# Designing a minibinder against a peptidase A2 domain-containing protein

The target is a peptidase A2 domain-containing protein from Thermomonosporaceae.

Target sequence: MSWNRIARVLAPAAVAAALAGSACVDNAEIVPAARSTHASVVTPAHRAAAADAVTVPLRIINRDGATIVLVPVSVNGYGPYEFILDTGASSSSVDRRLADRLGLPETGQSANVRGVGGTTVAPMVRLREWRVGGRPLRSRTLVVTDVGDDRVSGLLGSDELRRFGKVTVDYSRQRLVLHGA

Starting binder sequence: MMVFKGIYKDENGKPYFVFEYRDEDDDDSSIDFEFSDFKEFLRFLKEHGLLDLFTEEELEELRREAEQ

The predicted pose of the binder on its target:
Amino acid sequence: MSWNRIARVLAPAAVAAALAGSACVDNAEIVPAARSTHASVVTPAHRAAAADAVTVPLRIINRDGATIVLVPVSVNGYGPYEFILDTGASSSSVDRRLADRLGLPETGQSANVRGVGGTTVAPMVRLREWRVGGRPLRSRTLVVTDVGDDRVSGLLGSDELRRFGKVTVDYSRQRLVLHGA
Amino acid sequence: MMVFKGIYKDENGKPYFVFEYRDEDDDDSSIDFEFSDFKEFLRFLKEHGLLDLFTEEELEELRREAEQ
Repeated sequence: MSWNRIARVLAPAAVAAALAGSACVDNAEIVPAARSTHASVVTPAHRAAAADAVTVPLRIINRDGATIVLVPVSVNGYGPYEFILDTGASSSSVDRRLADRLGLPETGQSANVRGVGGTTVAPMVRLREWRVGGRPLRSRTLVVTDVGDDRVSGLLGSDELRRFGKVTVDYSRQRLVLHGA
Repeated sequence: MMVFKGIYKDENGKPYFVFEYRDEDDDDSSIDFEFSDFKEFLRFLKEHGLLDLFTEEELEELRREAEQ
């Protein structure tokens, strides 16, 4: 299995990093020395989490220059299954093999699925519930896709993550924090 | 949109790096990516095409702050 295909899923937004707030203003945002922005100086309260925040363990795999972030997800009360945490995907999906194994009924509709190998037309399936860290996810239909690895059960995209408001992916501690809003 | 937020300290005084992603259609949500290991931070920069935001001198400074 090639992890290079998965690594590209995380790369949408490289463009306007330091420039986002200063378009067409006086100076280029990335100005080295005298501007080594002490705005980046420590802010003690950054990591404070809401009292109801949920912490979910991640499994982070680094292989051949590609980083894959796996998050445990339950589907219809079964699992957990490892989904790729894909912040670059606007739509979440379930792998064909899991959908078949759980007998998830097809809705009769299809969707275009964009991946590294191009765009394909894929069926949509229905599920009763699915959860991460015990917290219910909102979508009741998912696109079926071929993730290409028997150990990966789908993609958890930004469409679901944004419903928690603030979300933190801690690479060093291998944790996902769902702040709950 | 990815924005480097800077270096922060946790409750134990330990430094970590933060990048923030915001969906342009939703100002009320964000995804923070946090790293307390410089090698992990550097790998993240490479994978997301963000290395060019920093000079070699700036990267060395960030490395020193992370490794103390």

All structures here, and all verdicts on whether a mutation strengthens, weakens or maintains binding, are computed rather than measured.

## The binder's third strand and its surroundings

Round 1 makes p.Tyr21Asp and p.Asp32Pro in the starting binder, and the variant ranks far worse, with no reliable placement on the target. Binder Asp32, in the third strand, makes backbone hydrogen bonds with target Val167 and Val169 and a salt bridge with Lys166. Proline lacks an amide hydrogen, so it probably breaks this strand pairing. Binder Tyr21 has no stable target contact, but replacing it may also contribute.

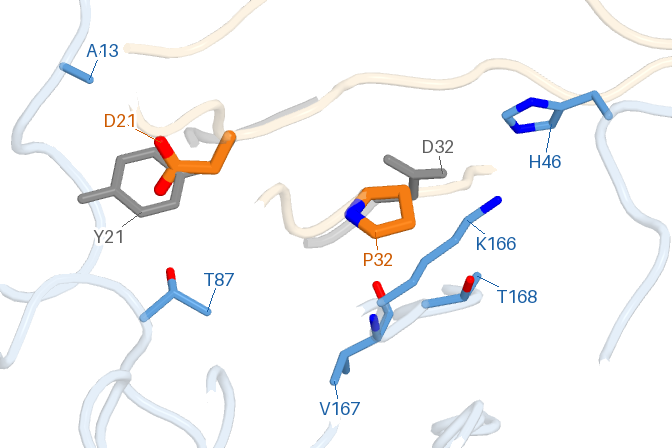
Binder mutations p.Asp32Pro and p.Tyr21Asp are overlaid on the earlier pose near target Lys166, Val167 and Thr168, with old side chains gray, new ones orange and target residues blue. Only one of the repeated predictions is pictured each time, with dashes for its possible hydrogen bonds; the text goes by what most predictions agree on, which may be fewer bonds.

In round 2, p.Ile31Pro with p.Arg43Phe is strongly disfavored by the calculation, again without a trustworthy pose. Binder Ile31 normally rests against target Thr87, while binder Arg43 hydrogen-bonds to target Asn62. A proline within the pairing strand is the likelier culprit, although phenylalanine also gives up arginine's hydrogen-bonding group.

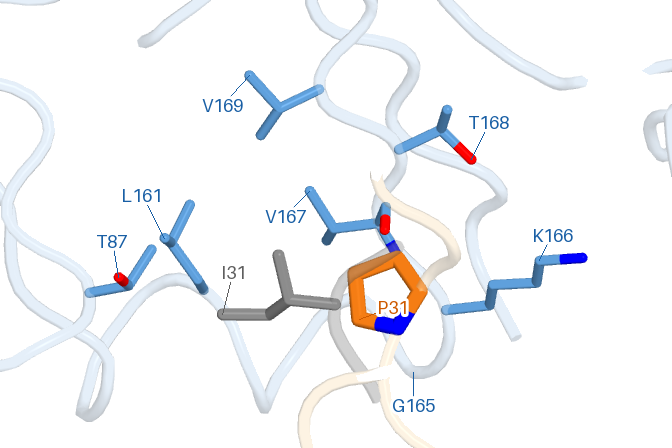
Binder p.Ile31Pro is overlaid on the earlier pose beside target Thr87, Leu161 and Val167.

Round 3 combines p.Gly6Arg, p.Phe44Trp, p.Leu50Phe and p.Leu53Met, and predicted affinity decreases. Binder Arg6 reaches target Thr37 and Ala39, and binder Trp44 adds a hydrogen bond to target Tyr171; the other new side chains make little or no contact. However, the binder moves, separating its Asp10 from target Arg47 and its Val18 from target His46. These losses may outweigh the gains, and the starting design remains the running best.

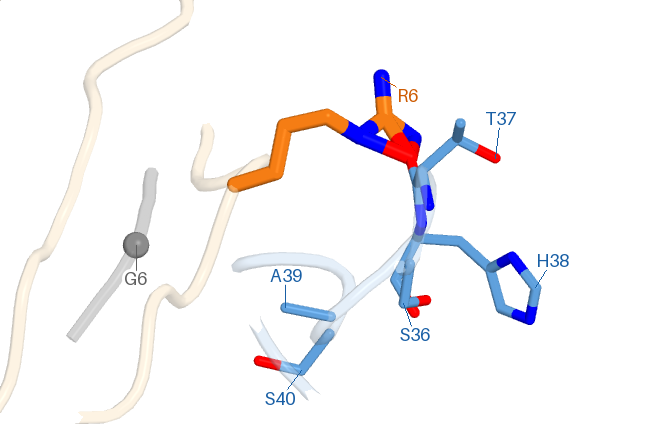
Binder p.Gly6Arg is shown with target Thr37, His38 and Ala39.

Round 4 tests p.Asp32His alone, which ranks better and becomes the running best. Histidine keeps the backbone bonds to target Val167 and Val169 and lies against Lys166 and Thr168. The salt bridge goes, and the shifted binder loses contacts with target His46. Histidine generally suits a β-strand better than aspartate and offers a broader packing surface, which plausibly repays the lost charge pair.

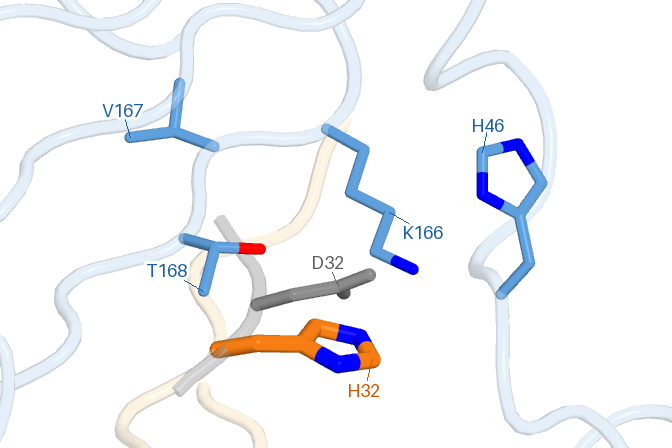
Binder p.Asp32His appears with target His46, Lys166, Val167 and Thr168.

With p.Ile7His and p.Glu34Tyr in round 5, predicted affinity decreases sharply and no dependable pose emerges. Binder Ile7 only grazes target Asn4, whereas binder Glu34 pairs with the backbone of target Val169 and Tyr171 and forms a salt bridge with Arg47. Tyrosine cannot make that bridge, but this round does not separate the two mutations.

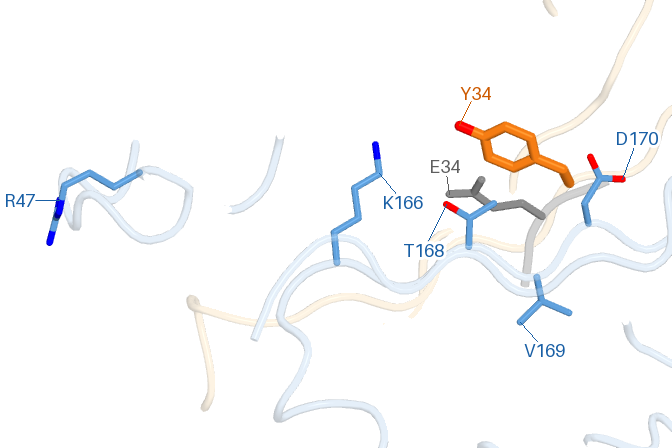
Binder p.Glu34Tyr is shown among target Arg47, Thr168 and Asp170.

## The binder's first helix and target Tyr171

Round 6 introduces p.Tyr8Glu and p.Glu40Gln; the pair is superior by the score and is carried forward. Binder Gln40 retains a hydrogen bond to target Ser172, and now also leans on Tyr171 and bonds to its backbone. An amide can donate a hydrogen bond where a carboxylate cannot, which may explain the gain. Other things change too: binder residue 8 leaves target Val42, binder Ser36 gains a bond to target Ser172, and binder Arg43 draws away from target Asn62.

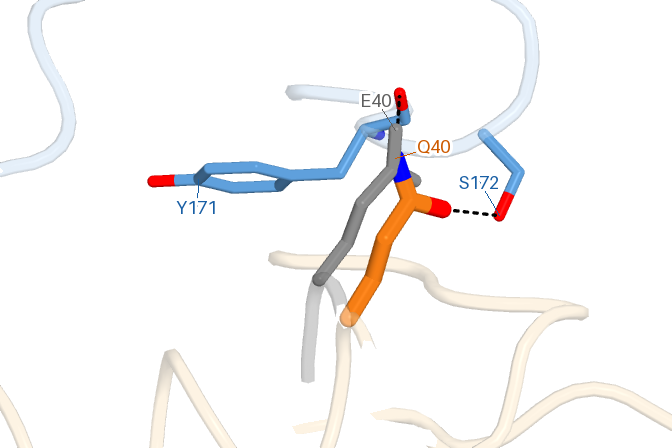
Binder p.Glu40Gln sits beside target Tyr171 and Ser172.

In round 7, p.Phe44Met alone is predicted to be very harmful. Binder Phe44 packs against target Tyr171, while methionine finds no lasting contact. The pose changes, and binder Glu47 loses its packing against target Thr67. A rigid aromatic ring seems to seat this helix in a way that a flexible hydrophobic chain does not.

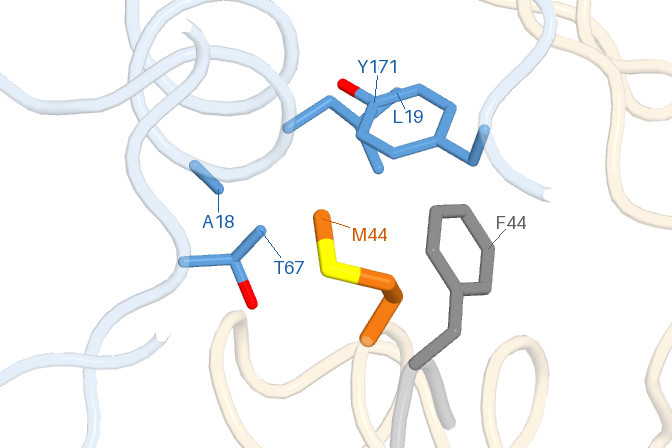
Binder p.Phe44Met is drawn with target Thr67 and Tyr171.

## The binder's acidic loop and second helix

Round 8 pairs p.Glu24Lys with p.Leu62Arg and ranks worse. Binder residue 24 has no persistent target contact either way. In the second helix, binder Leu62 lies against target Trp3; arginine loses that contact, and binder Glu58 loses its own with the same tryptophan. Putting a charge on a hydrophobic contact is a reasonable explanation.

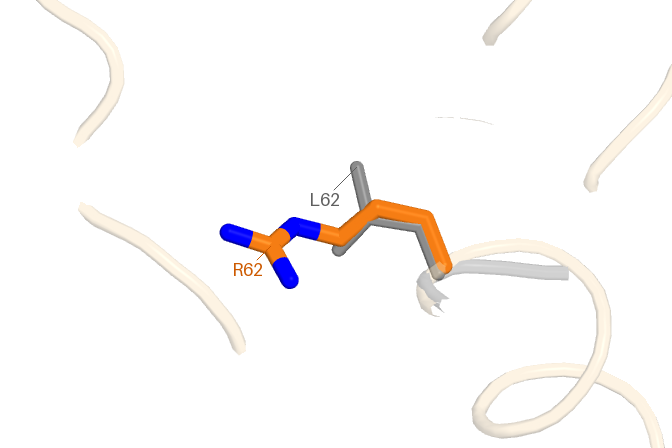
Binder p.Leu62Arg is shown with the old binder overlaid on the new pose and no target residue near enough to draw.

Predicted affinity increases in round 9's test of p.Glu24Pro and p.Asp26Tyr, and both join the running best. Binder Asp26 only brushes target Arg162, but tyrosine packs against it and forms a hydrogen bond, while binder Asp23 loses its salt bridge to that arginine. An aromatic ring suits the flat guanidinium group. Binder Pro24 makes no regular target contact but might stiffen the loop.

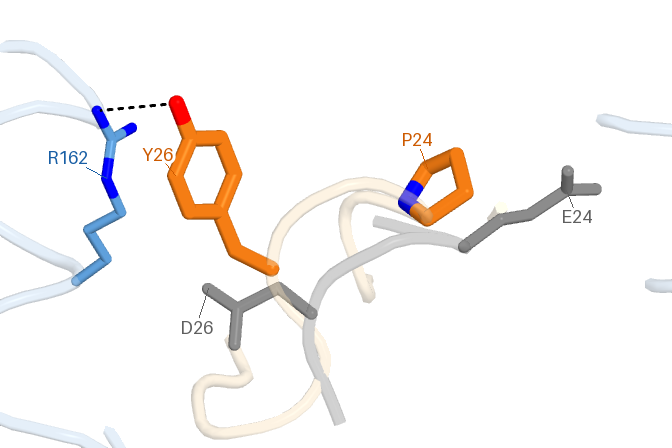
Binder p.Asp26Tyr and p.Glu24Pro are shown in the new pose with target Arg162.

## The strand pairing near target Asp170

Round 10 brings p.Met1Leu, p.Lys5Ser, p.Asp10Gln and p.Glu34Ile, a set that is far inferior by the score. Binder Leu1 meets target Val9, binder Ser5 skims target Asn4, and binder Ile34 preserves the strand pairing. But binder residue 10 loses its salt bridge with target Arg173, binder Phe33 leaves target Tyr171, and binder Ser36 and Asp37 lose their backbone bonds to target Ser172. This end of the interface appears to loosen, though no single mutation can be blamed.

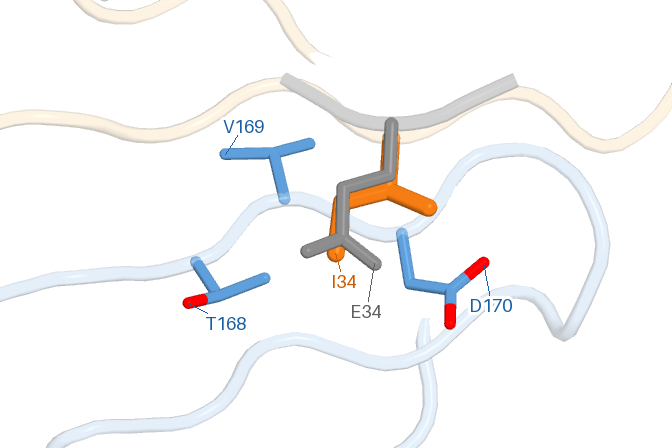
Binder p.Glu34Ile is shown in the new pose against target Thr168, Val169 and Asp170.

Round 11 isolates p.Glu34Tyr, and the calculation disfavors it. Tyrosine keeps the backbone bonds, removes a negative charge beside target Asp170 and packs against that residue, all of which looks helpful. The earlier bridge to target Arg47 is already absent from the running best, so its loss cannot be the cause. The binder shifts, but the contacts do not explain the result.

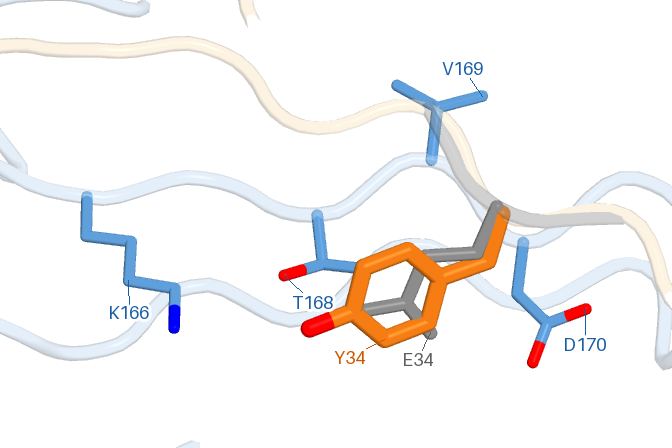
Binder p.Glu34Tyr appears in the new pose with target Lys166, Thr168, Val169 and Asp170.

## The patches around target Thr67 and Thr87

In round 12, p.Tyr21Glu with p.Glu47Gln is predicted to be harmless but no better, so the running best stands. Binder Glu21 gains a hydrogen bond to target Thr87, and binder Ile31 reaches target Leu161. Binder Gln47 keeps the bond to the backbone of target Thr67 but not to its side chain, and binder Asp37 and Gln40 lose bonds to target Ser172. Gains and losses may roughly cancel.

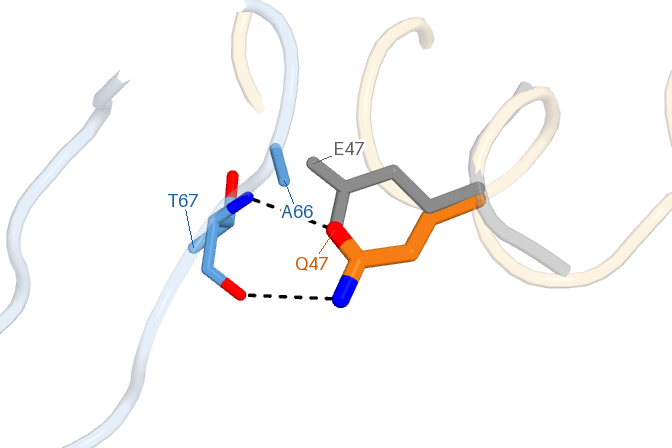
Binder p.Glu47Gln is drawn in the new pose beside target Ala66 and Thr67.

Round 13 makes p.Phe4Leu, p.Glu11Asp, p.Ile31Val and p.Glu58Val, and the design ranks far worse. Binder Val31 still touches target Thr87, and the other positions have little or no target contact before or after. The pose moves, but the contacts offer no clear cause; smaller hydrophobic side chains might leave the binder's own core underpacked.

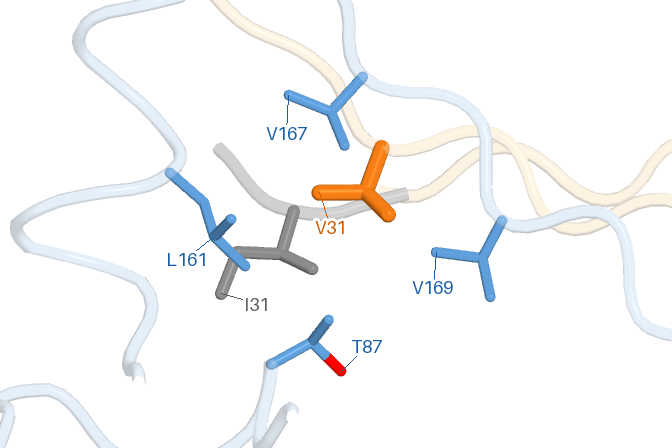
Binder p.Ile31Val is shown among target Thr87, Leu161, Val167 and Val169.

Round 14 tries p.Ser29Asp, p.Ile31Leu, p.His32Glu and p.Glu47Tyr, which together are strongly disfavored and give no credible pose. Each replaces a contacting residue: binder Ser29 at target Arg162 and Gly165, binder Ile31 at target Thr87, binder His32 at target Lys166 and Thr168, and binder Glu47 at target Thr67. Restoring an acid at position 32 may undo the earlier gain, but any of these could contribute.

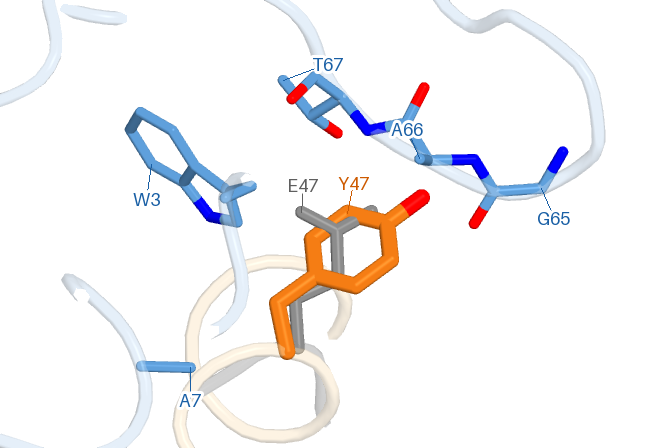
Binder p.Glu47Tyr is overlaid on the earlier pose near target Gly65, Ala66 and Thr67.

In round 15, p.Asp27Pro, p.Ser36Ala, p.Arg43Ile and p.Glu47Gln are jointly predicted to be helpful and are kept. Binder Ile43 and Gln47 both settle against target Ala66, whose methyl group suits a nonpolar neighbor. Binder Gln40 trades its bond to target Ser172 for bonds to Asn62 and Thr67, and binder Ile31 reaches target Leu161. Binder Ala36 keeps its backbone bond to target Ser172, binder Asp37 loses its own, and binder Pro27 has no steady partner. A better-seated helix is a plausible reason, and round 12 suggests that p.Glu47Gln is not sufficient by itself.

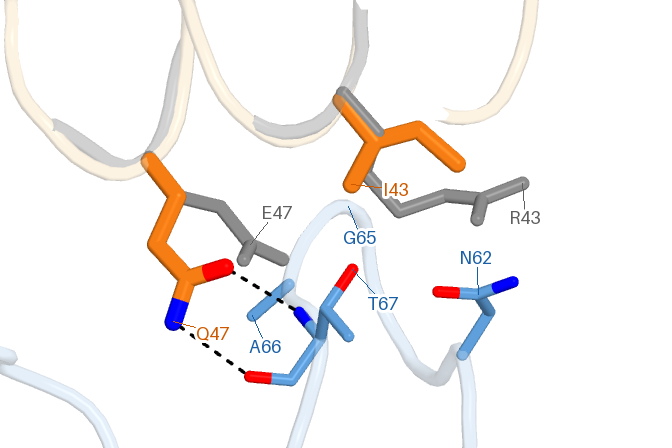
Binder p.Glu47Gln and p.Arg43Ile are shown in the new pose with target Asn62, Ala66 and Thr67.

## The whole interface

The round 15 design is the overall best, ranking far better than the start. It carries p.Tyr8Glu, p.Glu24Pro, p.Asp26Tyr, p.Asp27Pro, p.Asp32His, p.Ser36Ala, p.Glu40Gln, p.Arg43Ile and p.Glu47Gln.

Final binder sequence: MMVFKGIEKDENGKPYFVFEYRDPDYPDSSIHFEFADFKQFLIFLKQHGLLDLFTEEELEELRREAEQ

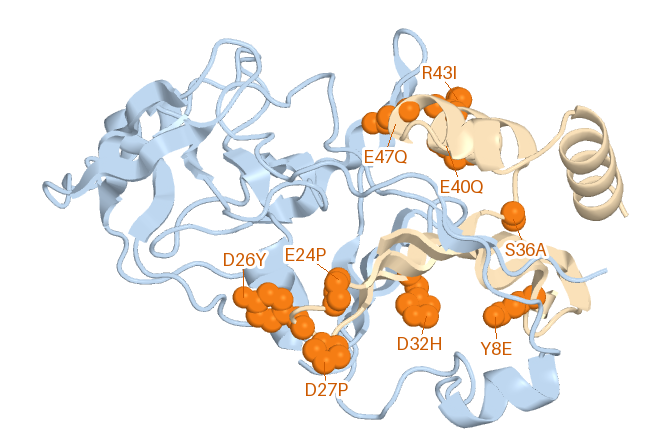
The final complex shows the target in pale blue and the binder in pale orange, with side chains that differ from the start as orange spheres.

The predictions favor a binder whose residues 30 to 34 pair as a strand with target Gly165 to Tyr171. On that binder strand they prefer histidine to aspartate at 32 and glutamate to tyrosine at 34, with hydrophobic Ile31 and Phe33 against target Thr87. In the binder's first helix, they strongly prefer Phe44 to methionine, even though it has no steady target contact in the final model.

Less certainly, because the mutations come in groups, they favor amides at binder 40 and 47 and a nonpolar residue at 43, facing target Asn62, Ala66 and Thr67. They likewise favor binder Tyr26 against target Arg162, an acid at binder 10 for target Arg173, and binder Leu62 against target Trp3. They argue against proline in the pairing strand, although the preceding loop accepts it, and against trimming several hydrophobic side chains at once.